The starting design was a 73-residue minibinder set against a putative tRNA (cytidine(34)-2'-O)-methyltransferase. Every structure and binding outcome described here is a computational prediction, and none comes from an assay.

Target sequence: MSAPDRHDTNPHTQASLHPDTANPGFRIVFEAPEIPGNTGNAIRLAAITGAELHLIEPLGFNFADAHLRRAGLDYHDLAVVTIHPDVDTAFHALAPERVFAFTSHATCLYTEIQYRRGDVLLFGKESTGLTETTLQYPGITDRVRIPMQSGRRSLNLANSASIVTYEAWRQFGFAGGA

Starting binder: NEELDEIGREAMYVLLRRDDPGDSEEERAAYRARIARGRENARRIGEAHERAIETGSPEAIAAFKRLVKEILA

Predicted complex (target, then binder):
């Protein structure tokens, strides 16, 4: 657990938000997503919140798949998407200062992070989550979890991304949305 | 129209997939410019697709297909 980026308190730092520079620039990253509906929902999430969406191949679906449209995908929303051939290329392109890898096996809660502009929020594929190789990637700042009741199944990928993205945006006072 | 939807989605995949940006500031600036052009082209394709679907006119459909060909050329 990385102590430098965790805070027990989030003082009313939202009072320091700049209404005219409202986009926090969070970057949602899916490693090898498998279900087109989840990706379609995440595209909409990114477009609505001002986040970027990054997909790392292999994708478990063809981008021509009609299920992307059934998720309510507007072609304008695709402009927030970048597709990368692998993790190394993605992180080279993103050049992130911080990367939070979401996994149910972490101890740090998603609400304990004090989010900053440009943070990368990294999620794994629906069937197995993030690979151990990716979890051990040297650029990972911390592993983070979304809490669940004991004995429950893992959260849906798009729901997980939505929960984390909206908490991060809340810390910015929902800048650009209010 | 399934055919128009497939054409649009395949074009989006081509426009959205990116290679390594390179290391120099010059290379990274070119990468950012390619992203910006890809986003503008995706917007243009989306608008043409909407017109083709909403009107169903042969002219709007042909314009959409020509735009996709021009952008992907």
């Amino acid at each position: 657990m990385s102590a430098p980026d965790r805070h027990d308190t989030n003082p009313h730092t939202q009072a320091s938000l700049h209404p005219d520079t409202a986009n926090p620039g969070f970057r949602i990253v899916f490693e090898a997503p498998e279900i087109p509906g989840n990706t379609g929902n995440a595209i909409r999430l990114a477009a609505i919140t001002g986040a970027e969406l990054h997909l790392i191949e292999p994708l478990g679906f063809n981008f021509a798949d009609a299920h992307l449209r059934r998720a309510g995908l507007d072609y304008h929303d695709l402009a927030v998407v970048t597709i990368h051939p692998d993790v190394d290329t993605a992180f080279h392109a993103l050049a992130p200062e911080r990367v939070f890898a979401f996994t149910s096996h972490a101890t740090c809660l998603y609400t304990e992070i004090q989010y900053r502009r440009g943070d990368v929020l990294l999620f794994g594929k629906e069937s197995t989550g993030l690979t151990e190789t990716t979890l051990q990637y040297p650029g990972i700042t911390d592993r983070v979890r979304i809490p669940m009741q004991s004995g429950r199944r893992s959260l849906n990928l798009a729901n997980s991304a939505s929960i984390v993205t909206y908490e991060a945006w809340r810390q910015f006072g929902f800048a650009g949305g209010a | 129209n399934e055919e128009l939807d497939e054409i649009g989605r395949e074009a989006m995949y081509v426009l959205l997939r990116r290679d390594d940006p390179g290391d120099s500031e010059e290379e990274r600036a070119a990468y950012r410019a390619r992203i910006a052009r890809g986003r503008e082209n995706a917007r243009r394709i989306g608008e043409a697709h909407e017109r083709a679907i909403e009107t169903g006119s042969p002219e709007a459909i042909a314009a959409f297909k020509r735009l996709v060909k021009e952008i992907l050329a």

The binder's first helix lay along the target, with Met12, Tyr13 and Leu16 covering a surface that included target Phe63, Tyr75, Leu78 and Ile83. In the following loop, binder Arg17 formed a salt bridge with target Glu57, while Asp20 and Asp23 hydrogen-bonded to target His92. The second helix reached target His92, Ala79 and Tyr75. Each swap below was made in the baseline, meaning the best design up to that point.

## Design 1: p.Arg9Phe

With p.Arg9Phe adopted, the target was predicted to be held far more tightly. In the first helix, Arg9 had touched target Ala64 and hydrogen-bonded to the backbone of Ala64 and Asp65. Phenylalanine gave up those bonds but nestled against target Phe63, Ala64, Leu68, Arg69, Tyr75 and Leu78, with a backbone hydrogen bond to Tyr75. This largely hydrophobic patch probably suited an aromatic ring better than a charge. The design became the baseline.

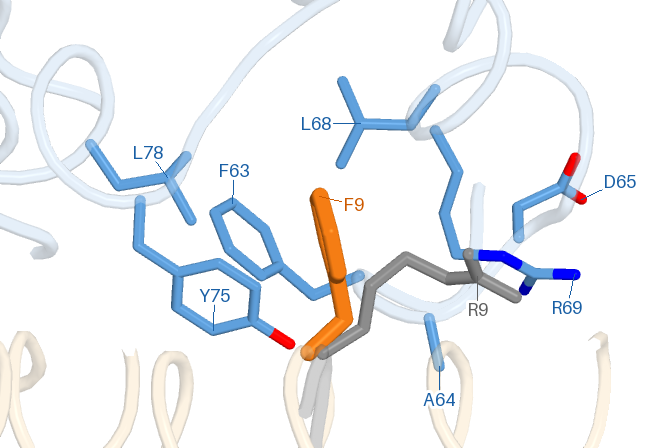
The p.Arg9Phe swap, with the old side chain in gray, the new one in orange, and target residues including Phe63, Leu68, Tyr75 and Leu78 in blue. Each close-up shows one of several predicted models, with close polar atoms joined by dashes; the text goes by what most predictions agree on, which may be fewer bonds.

## Design 2: p.Asp19Leu

The computed effect of p.Asp19Leu on binding was unfavorable. This loop position only grazed target Thr89 before and after, so leucine found little to bury itself against. Elsewhere, binder Phe9 and Gly22 lost backbone hydrogen bonds to target Tyr75 and His92, respectively. Asp19 stayed.

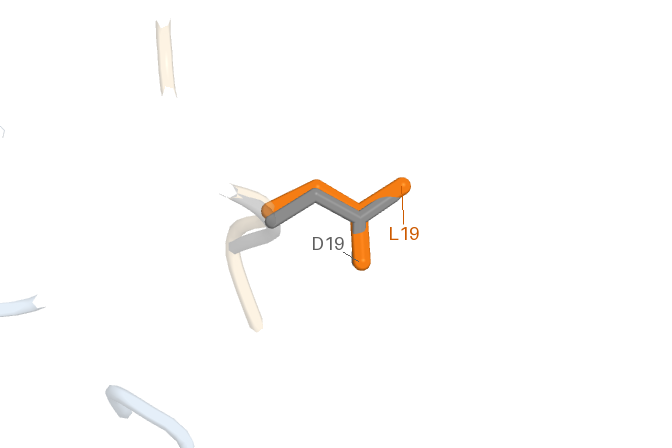
The p.Asp19Leu swap, with no target residue near enough to be drawn.

## Design 3: p.Phe9His

The p.Phe9His variant was expected to bind about as well as the baseline. Histidine still rested against target Ala64, Arg69 and Leu78, and it hydrogen-bonded to the backbone of Phe63. That bond may have offset the smaller ring's reduced packing. The baseline kept Phe9.

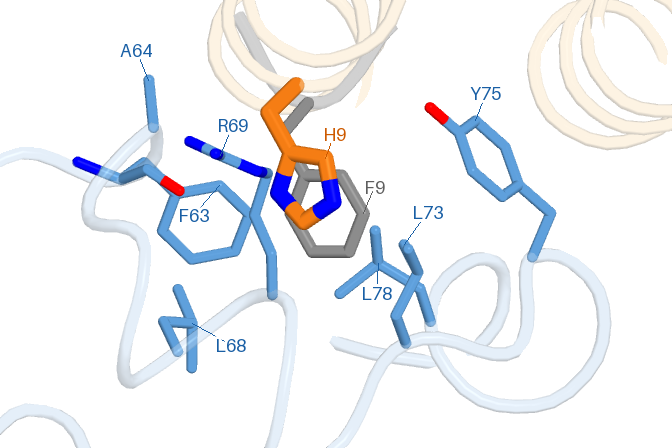
The p.Phe9His swap among target residues including Phe63, Ala64, Arg69 and Leu78.

## Design 4: p.Gly46Leu

Basically, p.Gly46Leu pushed predicted binding downward. Gly46, in the second helix, had scarcely met target Tyr75, whereas leucine pressed on Tyr75 and His76. Meanwhile, binder Phe9 lost its contact with target Leu68 and its backbone hydrogen bond to Tyr75, suggesting that the added bulk disturbed the fit nearby. The swap was dropped.

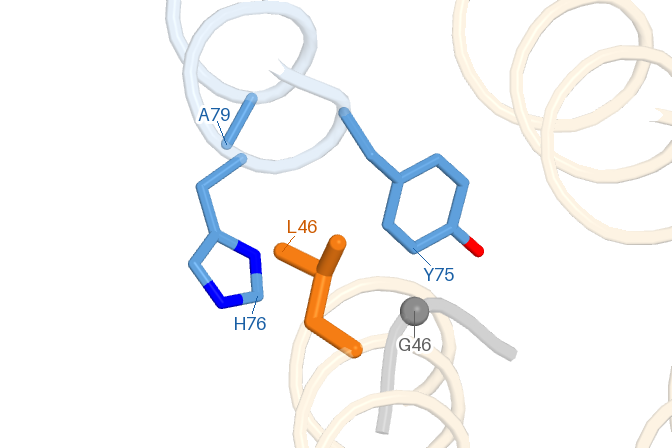
The p.Gly46Leu swap beside target Tyr75, His76 and Ala79.

## Design 5: p.Glu6Tyr

Introducing p.Glu6Tyr left the modelled affinity essentially unchanged. Glu6, in the first helix, had only brushed target Ala64 and Arg69. Tyrosine settled against Ala64, and binder Glu2 gained a salt bridge with target Arg69, but these peripheral contacts apparently added little. Glu6 remained.

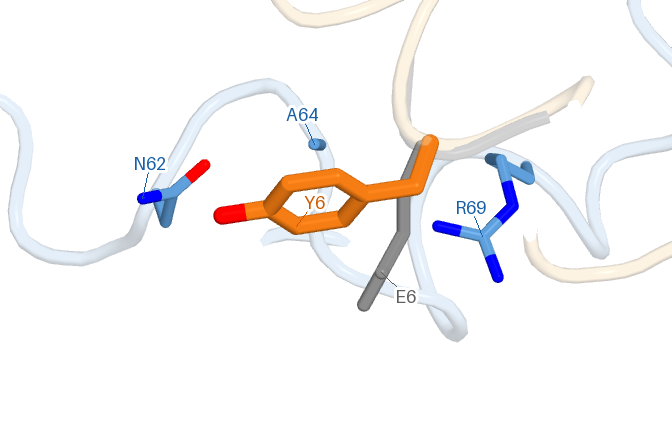
The p.Glu6Tyr swap near target Asn62, Ala64 and Arg69.

## Design 6: p.Arg17Ile

When placed in the baseline, p.Arg17Ile shifted predicted binding sharply for the worse. The loop's Arg17 had lain against target Glu57 and Ile83, forming a salt bridge with the glutamate. Isoleucine preserved only the Ile83 contact, making the lost charge pairing the likeliest cause. Arg17 was retained.

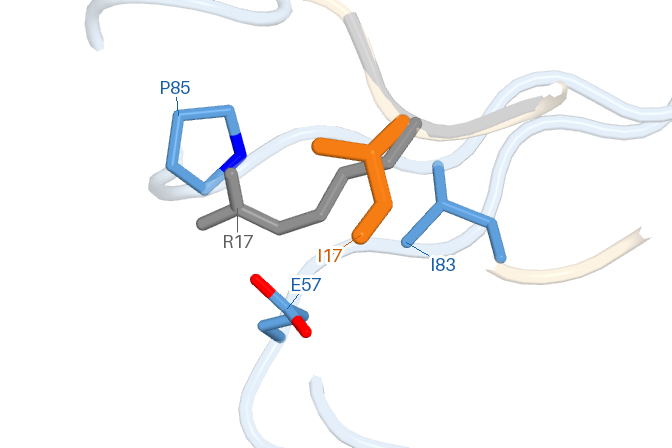
The p.Arg17Ile swap with target Glu57, Ile83 and Pro85.

## Design 7: p.Gly8Phe

With p.Gly8Phe in place, the binder was expected to grip the target much more tightly. Gly8, in the first helix, had hardly reached target Tyr75, but the new ring lay against Asp74, Tyr75 and Leu78. Binder Ala42 and Arg43 also closed onto Tyr75, while Phe9 let go of it. Filling this space probably drove the gain, perhaps helped by replacing a flexible glycine within a helix. This became the baseline, carrying p.Gly8Phe + p.Arg9Phe.

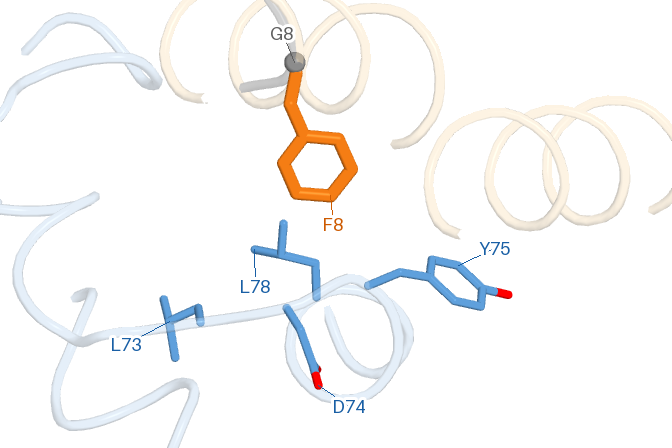
The p.Gly8Phe swap beside target Leu73, Asp74, Tyr75 and Leu78.

## Design 8: p.Glu6Gln

For p.Glu6Gln, the predicted effect on binding was strongly unfavorable, and the variant could not be placed reliably on the target. Glu6's faint contacts with target Ala64 and Arg69 do not explain this. Nor does charge loss alone, since tyrosine had been tolerated here in the earlier baseline. The swap was discarded.

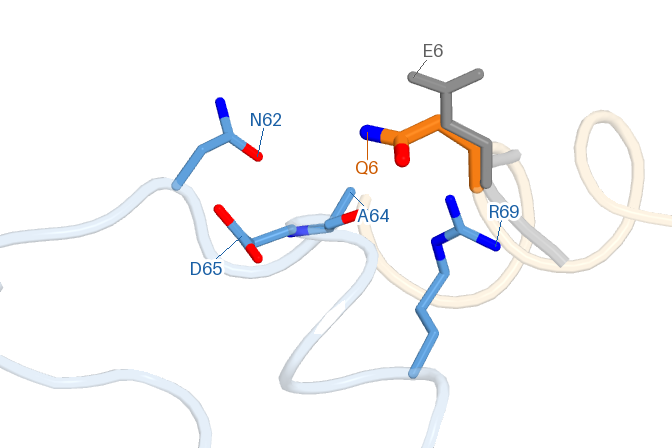
The p.Glu6Gln variant laid onto the earlier design's pose, near target Asn62, Ala64, Asp65 and Arg69.

## Design 9: p.Phe8Ile

The p.Phe8Ile variant was predicted to bind far less avidly than the baseline. Where the ring had spanned target Asp74, Tyr75 and Leu78, isoleucine merely skimmed Tyr75. Binder Leu16 also lost its packing against target Phe63 and Ile83. Hydrophobicity alone seemed insufficient without the ring's reach and flat shape, and Phe8 stayed.

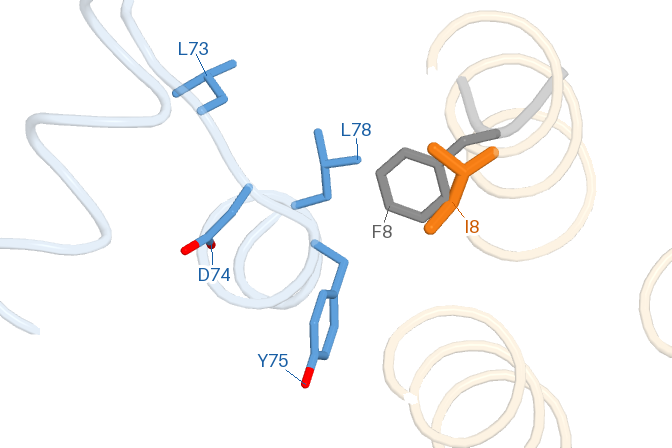
The p.Phe8Ile swap beside target Leu73, Asp74, Tyr75 and Leu78.

## Design 10: p.Gly46Ile

In short, p.Gly46Ile drove computed binding steeply downward. No dependable pose emerged, so the new contacts are unknown. As with leucine, a bulky side chain may have crowded the spot where glycine sat lightly beside target Tyr75. The baseline was unchanged.

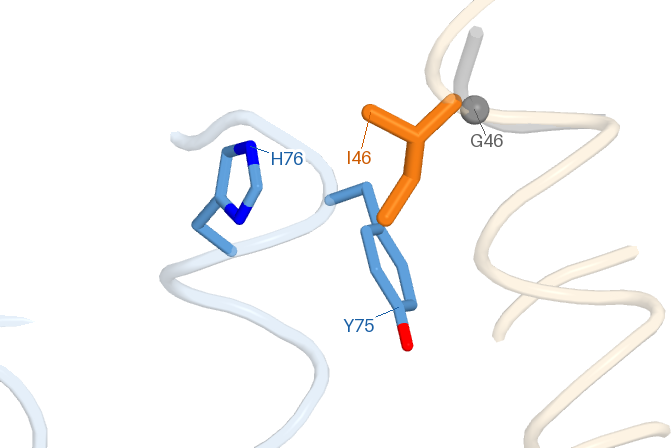
The p.Gly46Ile variant laid onto the earlier design's pose, with target Tyr75 and His76.

## Design 11: p.Glu2Leu

Putting p.Glu2Leu into the binder left its predicted affinity about the same. Near the start of the first helix, Glu2 had formed a salt bridge with target Arg69, which leucine hardly touched. The bridge appeared dispensable, as solvent-exposed charge pairs often are. The swap was not carried forward.

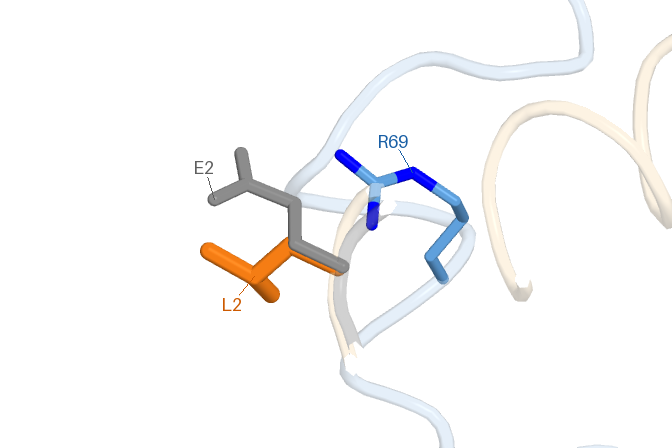
The p.Glu2Leu swap next to target Arg69.

## Design 12: p.Gly46Met

Added to the baseline, p.Gly46Met caused a large unfavorable shift in modelled binding. Glycine's glancing contact with target Tyr75 gave way to a complex too uncertain to interpret. Even a flexible, unbranched side chain fared poorly, which suggested a problem of size more than branching. Gly46 was kept.

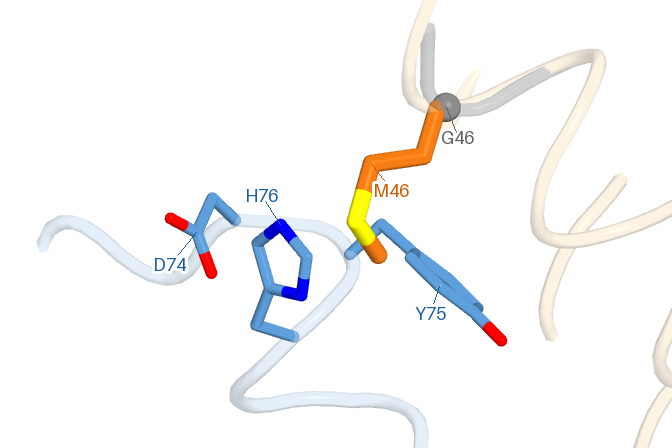
The p.Gly46Met variant laid onto the earlier design's pose, with target Asp74, Tyr75 and His76.

## Design 13: p.Glu2Asp

With p.Glu2Asp, the target was predicted to be held about equally tightly. The shorter acid preserved the salt bridge to target Arg69. Binder Ala42 lost contact with target Tyr75, as it had with leucine at position 2, again without evident cost. Glu2 stayed in the baseline.

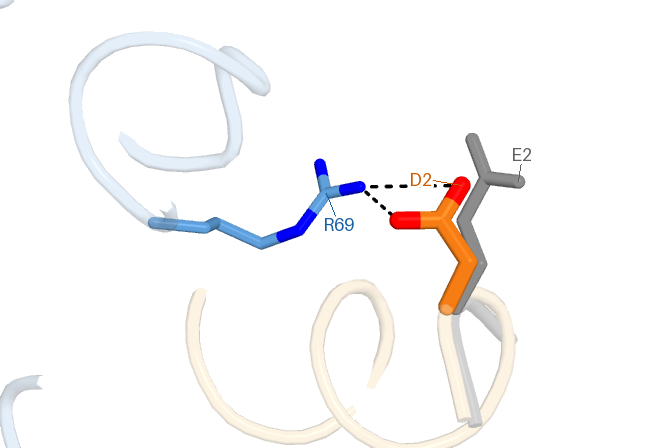
The p.Glu2Asp swap next to target Arg69.

## Design 14: p.Arg18Ser

The modelled effect of p.Arg18Ser on binding was favorable. This loop position kept its backbone-to-backbone hydrogen bond with target Ile83, while its packing moved from Thr82 to His84. Binder Arg39 gained hydrogen bonds to target Thr82 and the backbone of Val81, possibly because the small serine made room. Binder Leu16 also traded packing against target Phe63 and Ile83 for Leu78. Ser18 joined the baseline.

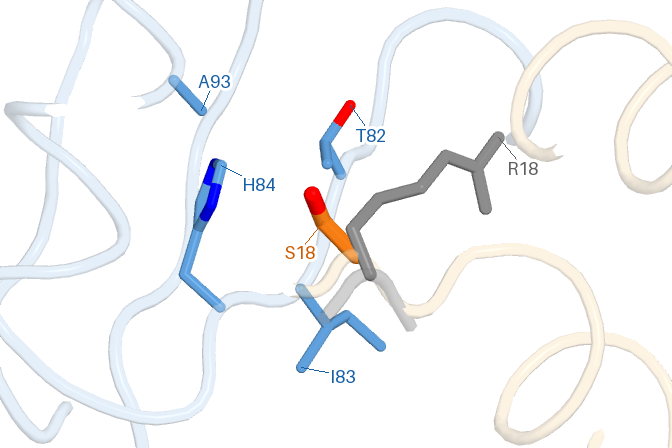
The p.Arg18Ser swap with target Thr82, Ile83, His84 and Ala93.

## Design 15: p.Arg43Glu

The p.Arg43Glu variant was expected to bind roughly as well as the baseline. Either side chain leaned on target Tyr75 from the second helix, so the contact seemed indifferent to the sign of the charge. Arg43 remained.

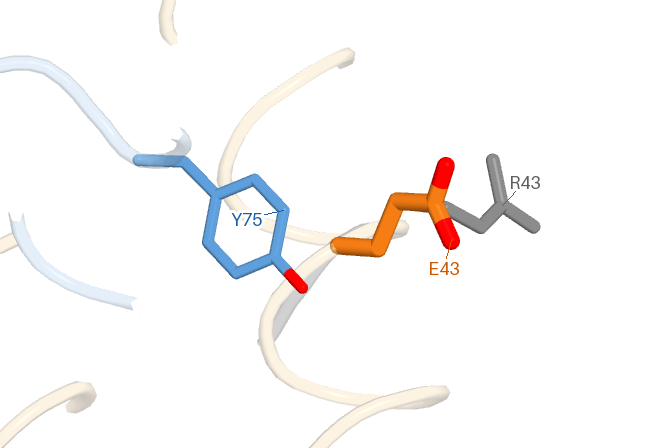
The p.Arg43Glu swap beside target Tyr75.

## Design 16: p.Tyr31Phe

Essentially, p.Tyr31Phe moved predicted binding neither up nor down. This second-helix ring only skirted target Ala93 with or without its hydroxyl, which had no evident role at the interface. Tyr31 was retained.

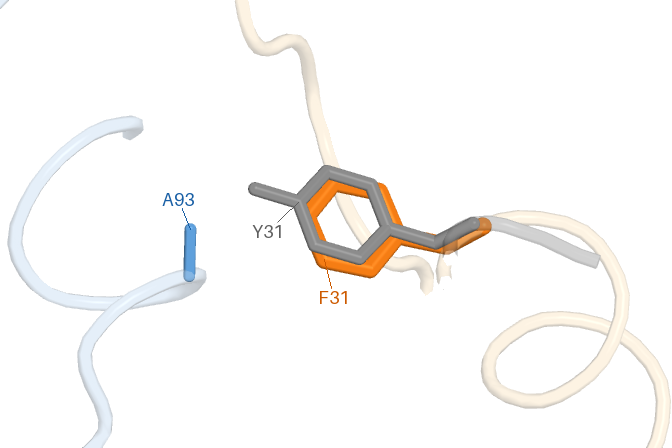
The p.Tyr31Phe swap near target Ala93.

## Design 17: p.Phe9Asn

Introducing p.Phe9Asn greatly decreased the computed affinity. Asparagine touched target Asn62 and hydrogen-bonded to the backbone of Phe63, but the ring's broad packing vanished and the binder shifted. Binder Phe8 and Met12 came away from target Leu78, and Tyr13 lost its hydrogen bond to target Glu57. Histidine had also bonded to that backbone and been tolerated in an earlier baseline, so a ring was probably what anchored this position. The swap was rejected.

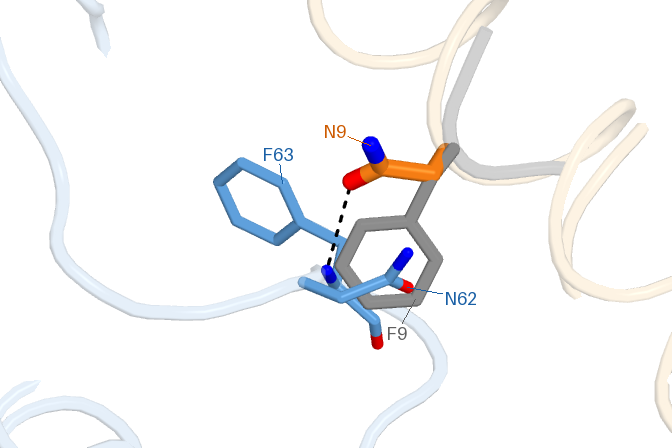
The p.Phe9Asn swap near target Asn62 and Phe63, with the old binder laid onto the new pose.

## The resulting binder

The best design overall was p.Gly8Phe + p.Arg9Phe + p.Arg18Ser. It was predicted to bind far better than the start, and its interface was modelled with confidence.

Final binder: NEELDEIFFEAMYVLLRSDDPGDSEEERAAYRARIARGRENARRIGEAHERAIETGSPEAIAAFKRLVKEILA

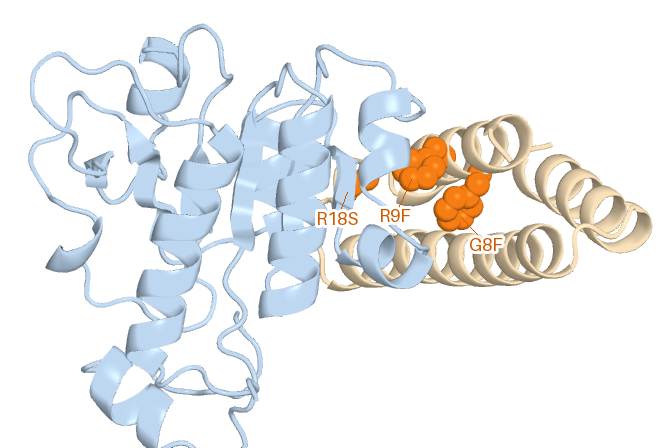
The whole final complex, with the target in pale blue, the binder in pale orange, and the side chains of p.Gly8Phe + p.Arg9Phe + p.Arg18Ser as orange spheres.

## What this target wants

The predictions favor aromatic rings at binder positions 8 and 9, the former against target Tyr75 and Leu78, the latter in the patch around Phe63, Leu68 and Leu73. Phenylalanine served at both, and histidine was comparable at 9. In the loop, they favor arginine at 17 to pair with target Glu57, and a small serine at 18 beside the target's strand. Binder Met12, Tyr13, Leu16, Arg39 and the residues around target His92 also contributed contacts, though no swap tested them.

Binder positions 2, 31 and 43 tolerated the swaps tried. The predictions argue against bulk at 46, leucine at 19, isoleucine at 17, and giving up the ring at 8 or 9. They also disfavor glutamine at 6, for reasons the contacts did not reveal.